The starting design is an 82-residue minibinder that rests three strands, a loop and its first helix against an N-acetyltransferase from Flaviflexus.

Target sequence: MIIRPAIRADLDAVASNLGTVFAADPSLGWVLRKADDPESLLADFYRLIIDSAFERGIIDVAEDEGDFLGSAVWTAPGQEVPASVLRKALPLVRRLGKAAPTLLRYLRAYSAVKIPFPAWHLEVIAVTERARGRGVGSALLDAGLERCGDEAARLEATSTRAAKLYASRGFVPLGEVKTPAPVPEIIMWKPSSTLLA

Starting binder sequence: MSKEEIKKELLKVAERIKEKKYPDYKPNVEKSEDGNNYFLVFYTKEEYGEIITVPADDLEKINDLDLDEEDKKLLKEILKKA

The predicted pose of the binder on its target:
Amino acid sequence: MIIRPAIRADLDAVASNLGTVFAADPSLGWVLRKADDPESLLADFYRLIIDSAFERGIIDVAEDEGDFLGSAVWTAPGQEVPASVLRKALPLVRRLGKAAPTLLRYLRAYSAVKIPFPAWHLEVIAVTERARGRGVGSALLDAGLERCGDEAARLEATSTRAAKLYASRGFVPLGEVKTPAPVPEIIMWKPSSTLLA
Amino acid sequence: MSKEEIKKELLKVAERIKEKKYPDYKPNVEKSEDGNNYFLVFYTKEEYGEIITVPADDLEKINDLDLDEEDKKLLKEILKKA
């Protein structure tokens, strides 16, 4: 297994895997459960995100002899999703159907987040079903953290298992996004390491 | 003063605040990208952290923070040197 930067040929597999994983996510998947075909909707949405991230951020891919195993998408400190990406997502609104009110509450919860200082943001991390239990998620996380160096990092954990992995790498809970889903998203932060006397 | 020296001095004030308000927390200092704020961040492994926003662009706003007068004075003295 190797971890490497994504190339354009990877992006279809990355988007498809993100759609599958996050349709089953206990927070965002629950929010979108009433949409027609949430997996396809999420794959299309994530394709817009990763196309932007390919040019502006960092996408890592895990593979084994050409077999795609997973990916992680990072945004550098001070970077934001461009307005053009948000505009390109507007046609997807029509596909929300009955999920639209719940997604609005989800987005409102995110607008209330109080982390105003810059950090590397792990936007998403996903592993294929066939690659689960092989340490792919931790390898992707470690590769991204090596790139972050001494700078702070942050993320949102949606499960106890994920939170334990992040805690083992120095992330600590800093707050939560209280979404309408039955589980909170836990904001976790890895402090920068540049402040020693 | 350099950025690192300012953060080190602010961390000393954060340690004073930690001892009074957040004894089980660890302090850290972060700076906003635009330079207009510093953040005193108090964290543990078990409970959600606390953040105190310290304005660096208008030192009189420090008077509005929920801190004792000596800590407010120390913050202003450090940031005047920035």
């Amino acid at each position: 297994m190797i971890i490497r930067p994504a190339i354009r040929a990877d992006l279809d597999a990355v988007a498809s895997n993100l759609g599958t994983v996050f349709a089953a996510d206990p927070s965002l998947g629950w929010v979108l459960r009433k949409a027609d075909d949430p997996e396809s909707l999420l794959a299309d949405f994530y394709r817009l995100i990763i196309d932007s991230a390919f040019e502006r951020g960092i996408i890592d891919v895990a593979e084994d002899e050409g077999d795609f195993l997973g990916s992680a998408v990072w945004t550098a400190p001070g970077q934001e999703v461009p307005a053009s990406v948000l505009r390109k997502a507007l046609p997807l609104v029509r596909r929300l159907g009955k999920a639209a009110p719940t997604l609005l509450r989800y987005l409102r919860a995110y607008s209330a987040v109080k982390i105003p200082f810059p950090a590397w943001h792990l936007e998403v991390i996903a592993v294929t079903e066939r690659a689960r239990g092989r340490g792919v998620g931790s390898a992707l996380l470690d590769a991204g953290l090596e790139r972050c160096g001494d700078e702070a990092a942050r993320l949102e954990a949606t499960s106890t298992r994920a939170a334990k992995l992040y805690a083992s790498r120095g992330f600590v809970p800093l707050g939560e996004v209280k979404t309408p889903a039955p589980v909170p998203e836990i904001i976790m932060w890895k402090p920068s390491s540049t402040l020693l006397a | 003063m350099s950025k690192e020296e300012i953060k080190k001095e602010l961390l000393k004030v954060a340690e004073r605040i930690k001892e009074k308000k957040y004894p089980d927390y660890k302090p850290n200092v972060e700076k906003s990208e635009d330079g207009n704020n510093y953040f005193l961040v108090f964290y543990t492994k078990e409970e959600y952290g606390e953040i105190i926003t310290v304005p660096a662009d208008d030192l009189e706003k420090i008077n509005d923070l929920d801190l004792d007068e000596e800590d407010k004075k120390l913050l202003k003295e450090i940031l005047k040197k920035a």

The binder's strands cover a largely hydrophobic patch around the target's Phe117 and Trp189. Its loop runs alongside target residues Pro173 to Glu176, and its helix meets the target's tail near Leu195. All structures and outcomes here come from prediction rather than measurement. Each trial mutates the binder, starting from the best design so far, and is judged against that design.

## Trial 1: Position 11

Problem: Does changing leucine 11 to methionine make this a weaker binder?

Solution: Not weaker, just about equivalent in the prediction, so leucine stays. Leu11, in the first helix, only grazes the target's Leu195, and methionine makes no lasting contact. The binder's Glu30 gains a hydrogen bond to the target's Ser192 backbone, without evident benefit.

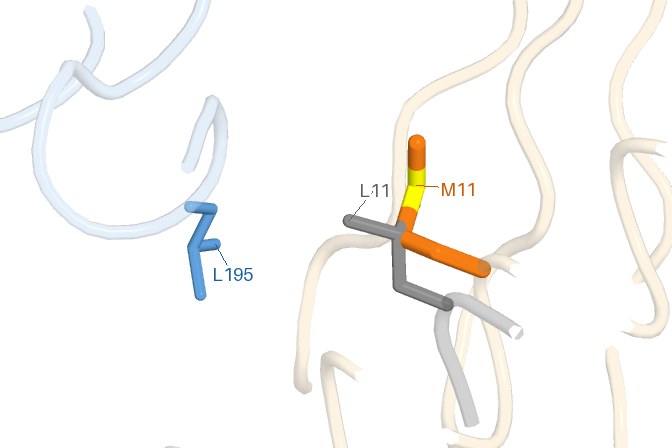
Leucine 11 to methionine, with the old side chain in gray, the new one in orange and the target's Leu195 in blue. In every panel, a dashed line is a polar contact in that particular model; the text follows the consensus of the predictions, so the two can differ.

## Trial 2: Position 4

Problem: Tighter or looser binding after glutamate 4 to tyrosine?

Solution: Tighter, as predicted affinity goes, and the mutation is kept. In the first helix, Glu4 skims the target's Thr194 and Leu195, whereas Tyr4 settles against Leu195. An uncharged residue plausibly suits this hydrophobic neighbor better than a carboxylate does.

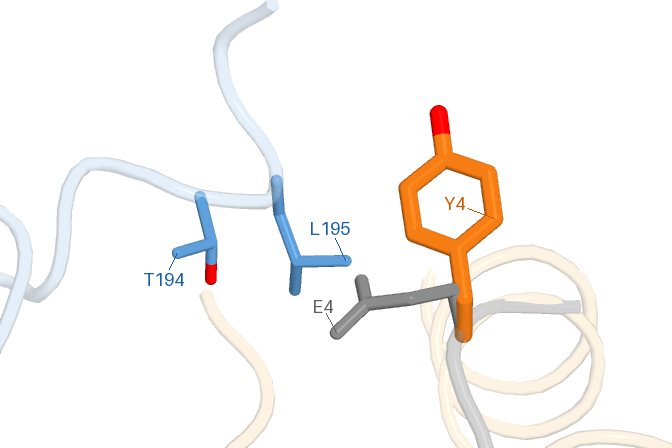
Glutamate 4 to tyrosine, with the target's Thr194 and Leu195.

## Trial 3: Positions 24, 39 and 44

Problem: Are aspartate 24 to lysine, phenylalanine 39 to tyrosine and threonine 44 to aspartate together predicted to strengthen or weaken binding?

Solution: They are predicted to strengthen it, and all three carry forward. On the second strand, Tyr39 lies against the target's Pro116 and Phe117, just as phenylalanine does. In the loops, position 24 still has no stable target contact, and position 44 still brushes the target's Val172 and Pro173. The binder's Glu33 loses its contact with the target's Pro118. None of this explains the gain, and no single mutation can take the credit.

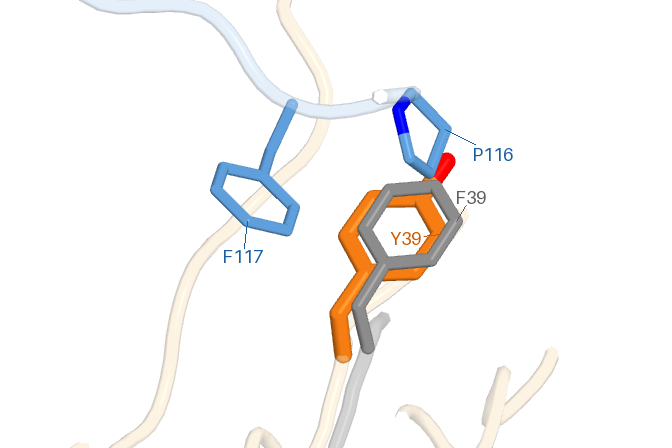
Phenylalanine 39 to tyrosine, with the target's Pro116 and Phe117.

## Trial 4: Position 41

Problem: Might changing valine 41 to tyrosine weaken binding?

Solution: Yes, the prediction is far worse, so valine stays. Val41, on the second strand, nestles against the target's Phe117 and Trp189. With tyrosine, the binder cannot be reliably placed on the target. The likely reason is that a space suited to valine has no room for an aromatic ring.

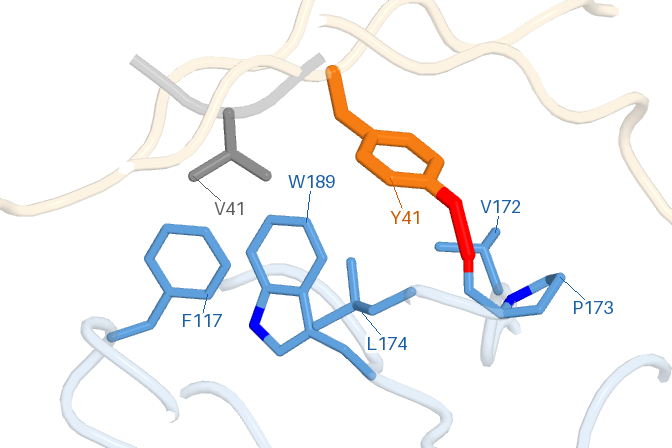
Valine 41 to tyrosine, with target residues including Phe117, Val172 and Trp189.

## Trial 5: Positions 7, 30 and 46

Problem: Tighter or looser after lysine 7 to glutamate, glutamate 30 to arginine and glutamate 46 to tyrosine?

Solution: Much looser, by prediction, and all three are dropped. Beforehand, helix residue Lys7 leans on the target's Leu195, and loop residue Glu46 grazes its Pro173. Glu30, on the first strand, contacts the target's Phe117 and Trp189 and hydrogen bonds to its Ser192. The variant has no dependable bound arrangement. Either charge reversal could disrupt these contacts, but the mutations cannot be told apart here.

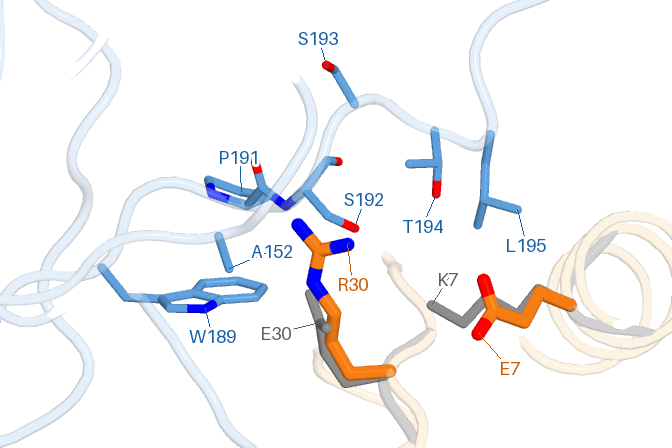
Glutamate 30 to arginine and lysine 7 to glutamate, overlaid on the earlier pose, with target residues including Trp189, Ser192 and Leu195.

## Trial 6: Position 47

Problem: Is glutamate 47 to asparagine predicted to strengthen or weaken binding?

Solution: Neither; predicted binding stays about the same, and glutamate remains. Both loop residues only brush the target's Pro173, so the charge probably matters little. A new backbone hydrogen bond between the binder's Gly49 and the target's Leu174 brings no clear gain.

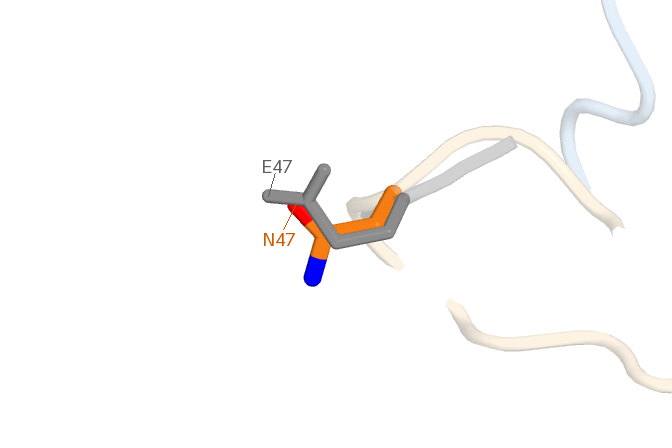
Glutamate 47 to asparagine, with no target residue close enough to draw.

## Trial 7: Position 32

Problem: Would serine 32 to phenylalanine make a weaker binder?

Solution: Yes, a far weaker one in the prediction, so serine stays. This loop residue goes from skimming the target's Pro118 to pressing against it, while the binder's Asn28 and Glu30 gain hydrogen bonds to the target's Ser192 backbone. Aromatic rings often pair well with proline, so the contacts leave this loss unexplained.

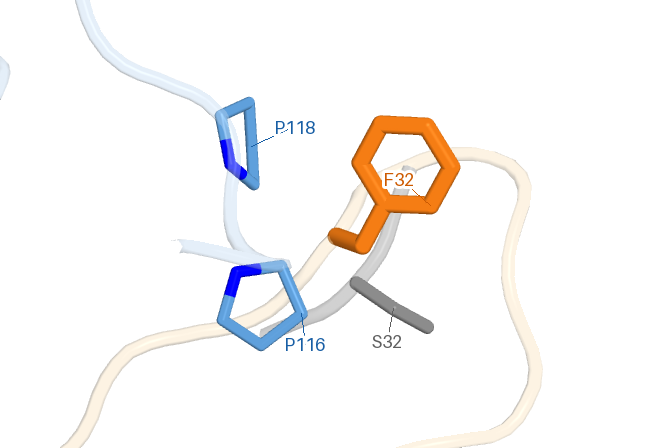
Serine 32 to phenylalanine, with the target's Pro116 and Pro118.

## Trial 8: Positions 29, 43 and 49

Problem: Tighter or looser after valine 29 to threonine, tyrosine 43 to glutamate and glycine 49 to aspartate?

Solution: Predicted binding is much looser, and none is kept. On the strands, Val29 grazes the target's Leu195, while Tyr43 covers its Val172, Trp189 and Pro191. Loop residue Gly49 forms a backbone-to-backbone hydrogen bond with the target's Pro173. After mutation, no convincing complex emerges. A charge on the hydrophobic patch or the loss of glycine's backbone freedom could be responsible, though neither is isolated.

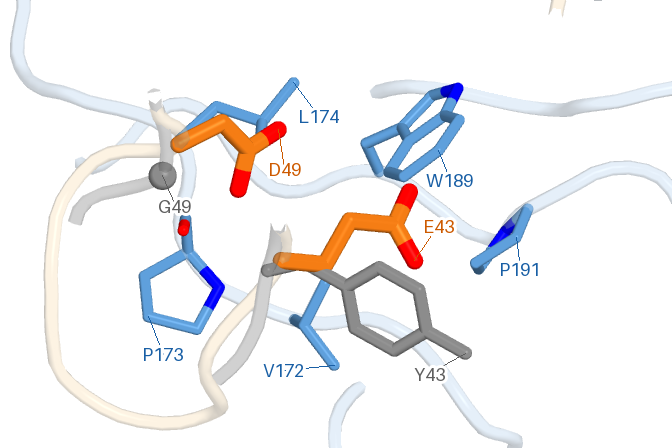
Glycine 49 to aspartate and tyrosine 43 to glutamate, overlaid on the earlier pose, with target residues including Val172, Pro173 and Trp189.

## Trial 9: Position 47 again

Problem: Should we expect glutamate 47 to methionine to strengthen or weaken binding?

Solution: Neither; computed binding hardly moves, and glutamate stays. Methionine, like glutamate and asparagine, makes only glancing contact with the target's Pro173. With charged, polar and hydrophobic residues faring alike, this loop side chain appears to contribute little.

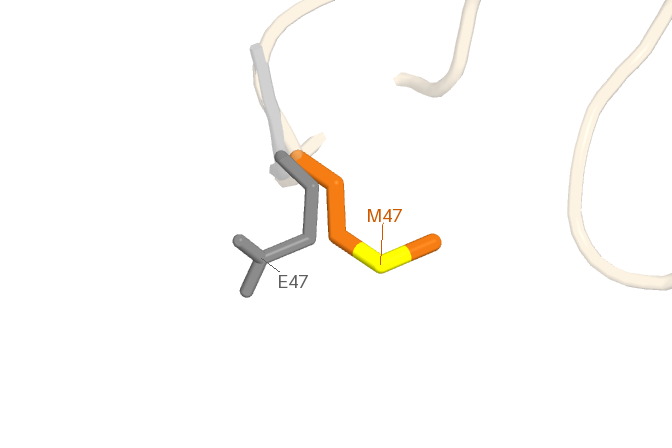
Glutamate 47 to methionine, with no target residue near enough to show.

## Trial 10: Position 31

Problem: Does lysine 31 to valine weaken the binder?

Solution: No, it is predicted to be stronger, in fact, and valine is kept. Either residue on this first strand only skims the target's Phe117 and Pro118, but the binder's Glu33 regains its contact with Pro118. Valine favors strands, so it may help indirectly by steadying this segment.

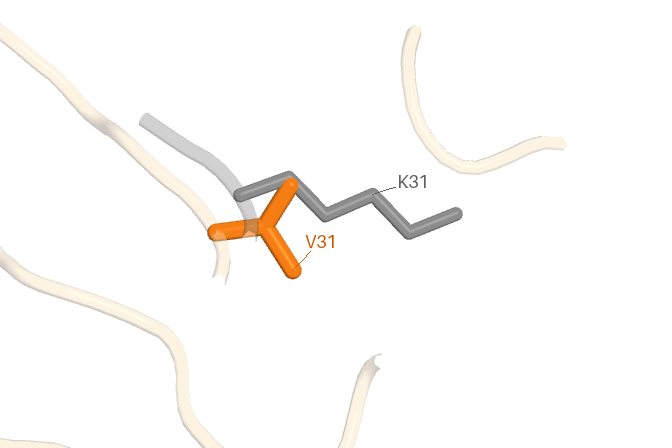
Lysine 31 to valine, with no target residue close enough to appear.

## Trial 11: Position 29

Problem: Tighter or looser binding after valine 29 to arginine?

Solution: Far looser in the prediction, so valine stays. On the first strand, Val29 grazes the target's Leu195, and arginine adds only faint contact with its Ser192 and Leu196. Nearby, the binder's Asn28, Glu30 and Glu33 lose their packing against the target's Trp189, Phe117 and Pro118, respectively. Arginine seems to shift how the strand sits, and new contacts from binder Glu30 to target Ser192 and binder Ser32 to target Phe117 do not compensate.

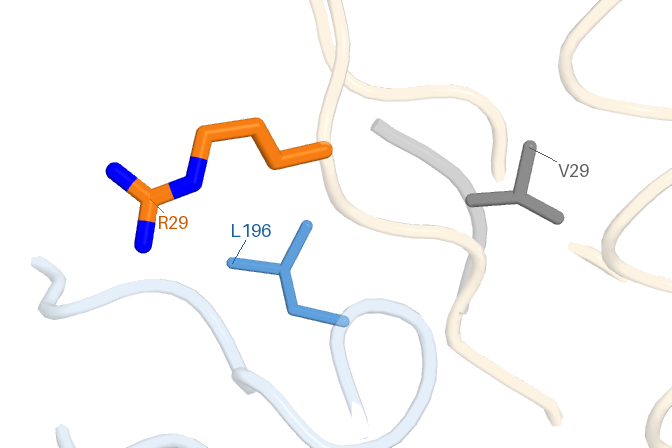
Valine 29 to arginine, with the old binder overlaid on the new pose and the target's Leu196 shown.

## Trial 12: Position 4 again

Problem: Is tyrosine 4 to asparagine predicted to strengthen or weaken binding?

Solution: Neither; the prediction is about level, and tyrosine remains. Asparagine gives up the helix residue's packing against the target's Leu195, merely brushing it and Thr194. This suggests that the gain in trial 2 owes more to removing glutamate than to adding a ring.

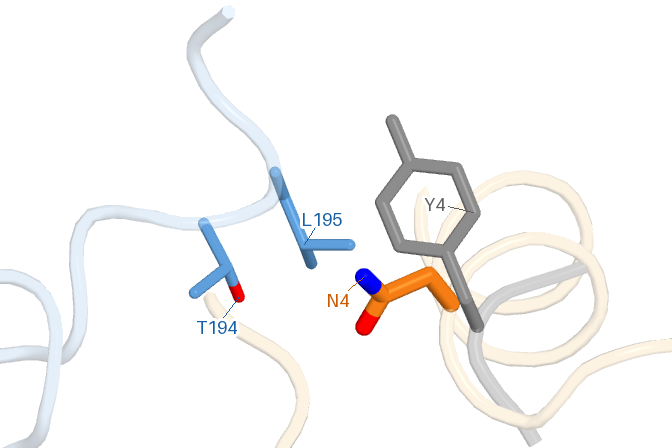
Tyrosine 4 to asparagine, with the target's Thr194 and Leu195.

## Trial 13: Position 43

Problem: Might tyrosine 43 to arginine make a weaker binder?

Solution: Yes, it is predicted to be far weaker, so tyrosine stays. From the second strand, Tyr43 covers the target's Val172, Trp189 and Pro191, whereas the arginine variant finds no trustworthy placement. This patch probably wants a ring rather than a charge, which also fits the result with glutamate among the mutations of trial 8.

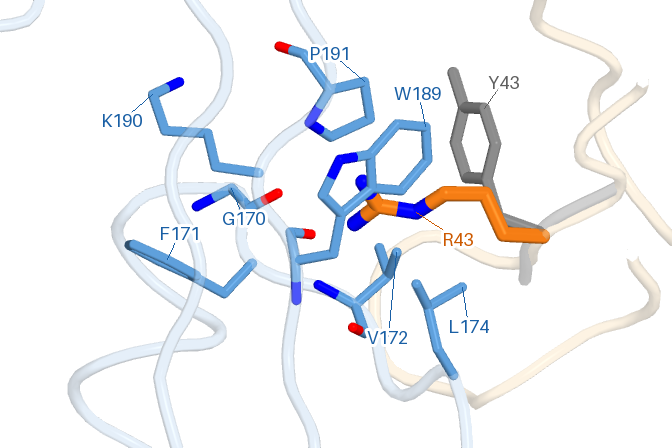
Tyrosine 43 to arginine, overlaid on the earlier pose, with target residues including Val172, Trp189 and Pro191.

## Trial 14: Position 8

Problem: Tighter or looser after lysine 8 to arginine?

Solution: Looser, as modelled, and lysine stays. Both helix residues are positively charged and only graze the target's Leu195. The binder's Glu30 gains a hydrogen bond to the target's Ser192, while its Glu33 leaves the target's Pro118. That same contact disappears in the improvement of trial 3, so it is no clear explanation.

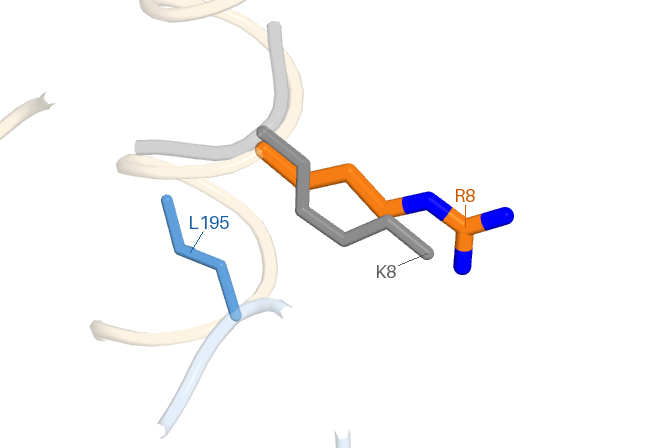
Lysine 8 to arginine, with the target's Leu195.

## Trial 15: Position 48

Problem: Is tyrosine 48 to glycine expected to strengthen or weaken binding?

Solution: It is expected to weaken it greatly, so tyrosine stays. Loop residue Tyr48 lies across the target's Pro173, Leu174, Gly175, Glu176 and Ile186, and hydrogen bonds to Glu176. Glycine retains just a trace of contact with Pro173. The binder's Asn28 and Ile51 also leave the target's Trp189 and Phe117, although its Asn28 and Glu30 gain hydrogen bonds to the target's Ser192. The ring appears to be an anchor.

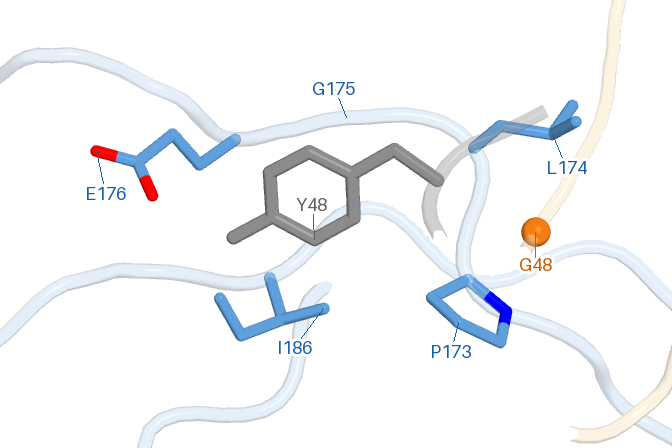
Tyrosine 48 to glycine, with the target's Pro173 through Glu176 and Ile186.

## Trial 16: Tryptophan at position 48

Problem: Does tyrosine 48 to tryptophan weaken binding?

Solution: Yes, predicted binding falls sharply, and tyrosine stays. Tryptophan still covers the target's Pro173 through Glu176, but loses Ile186 and the hydrogen bond to Glu176. Again the binder's Ile51 leaves the target's Phe117, and hydrogen bonds form to the target's Ser192. Aromatic character alone seems insufficient, so tyrosine's shape and hydrogen bonding probably matter.

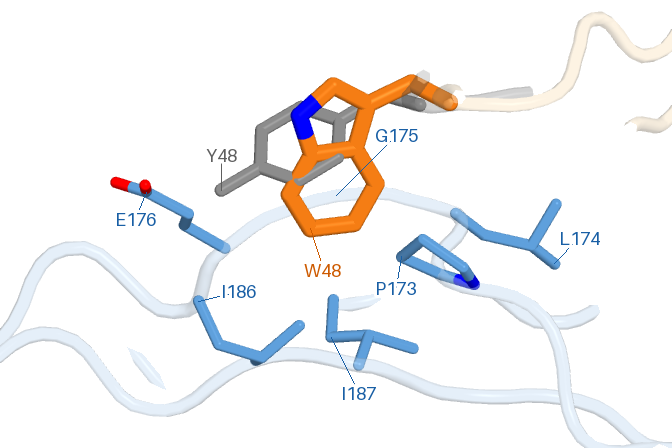
Tyrosine 48 to tryptophan, with the target's Pro173 through Glu176, Ile186 and Ile187.

## Trial 17: Proline at position 48

Problem: Tighter or looser binding after tyrosine 48 to proline?

Solution: Looser, by prediction, so tyrosine remains. Proline only skims the target's Pro173, Leu174 and Gly175, losing both Glu176 and Ile186. The penalty is smaller than with glycine or tryptophan, perhaps because proline stiffens the loop without adding bulk, though the contacts do not explain that order.

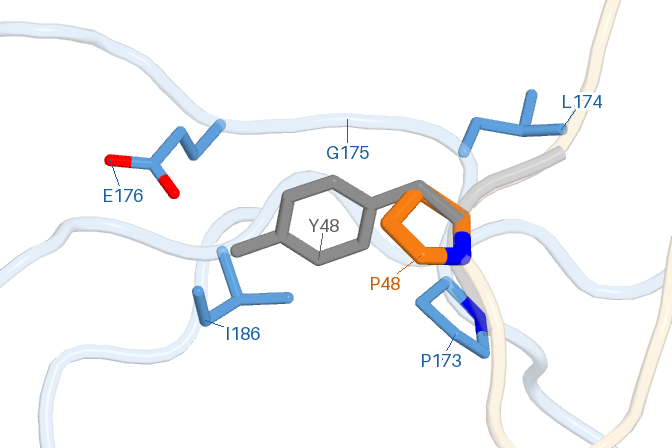
Tyrosine 48 to proline, with the target's Pro173 through Glu176 and Ile186.

## The final design

The best design overall comes from trial 10 and is predicted to bind far better than the start, with a confidently modelled interface. It carries glutamate 4 to tyrosine, aspartate 24 to lysine, lysine 31 to valine, phenylalanine 39 to tyrosine and threonine 44 to aspartate.

Final binder sequence: MSKYEIKKELLKVAERIKEKKYPKYKPNVEVSEDGNNYYLVFYDKEEYGEIITVPADDLEKINDLDLDEEDKKLLKEILKKA

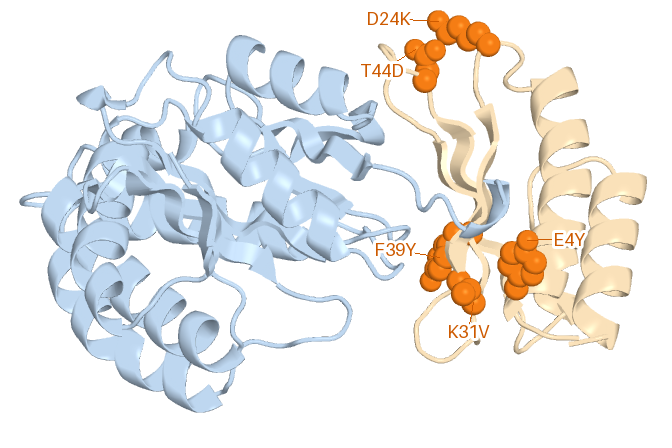
The whole final complex, with the target in pale blue, the binder in pale orange and side chains that differ from the start as orange spheres.

## What this target wants

The predictions favor a closely fitted hydrophobic face over the target's Phe117 and Trp189. On the binder, that means a compact valine at 41 and an uncharged ring at 43, with aromatic Tyr39 and aliphatic Ile51 alongside. They also favor tyrosine at 48, which reaches the target's Ile186 and hydrogen bonds to its Glu176, while the binder's Gly49 pairs with the target's backbone.

At the edges, the predictions prefer an uncharged residue at binder position 4, lysine over arginine at 8 and valine over lysine at 31, while position 47 tolerates every residue tried. They argue against large rings at 32 and 41, arginine at 29 or 43, and replacing Tyr48. Extra hydrogen bonds to the target's Ser192 appear in several variants with weaker predicted binding, so preserving the central fit looks more valuable than adding contacts around it.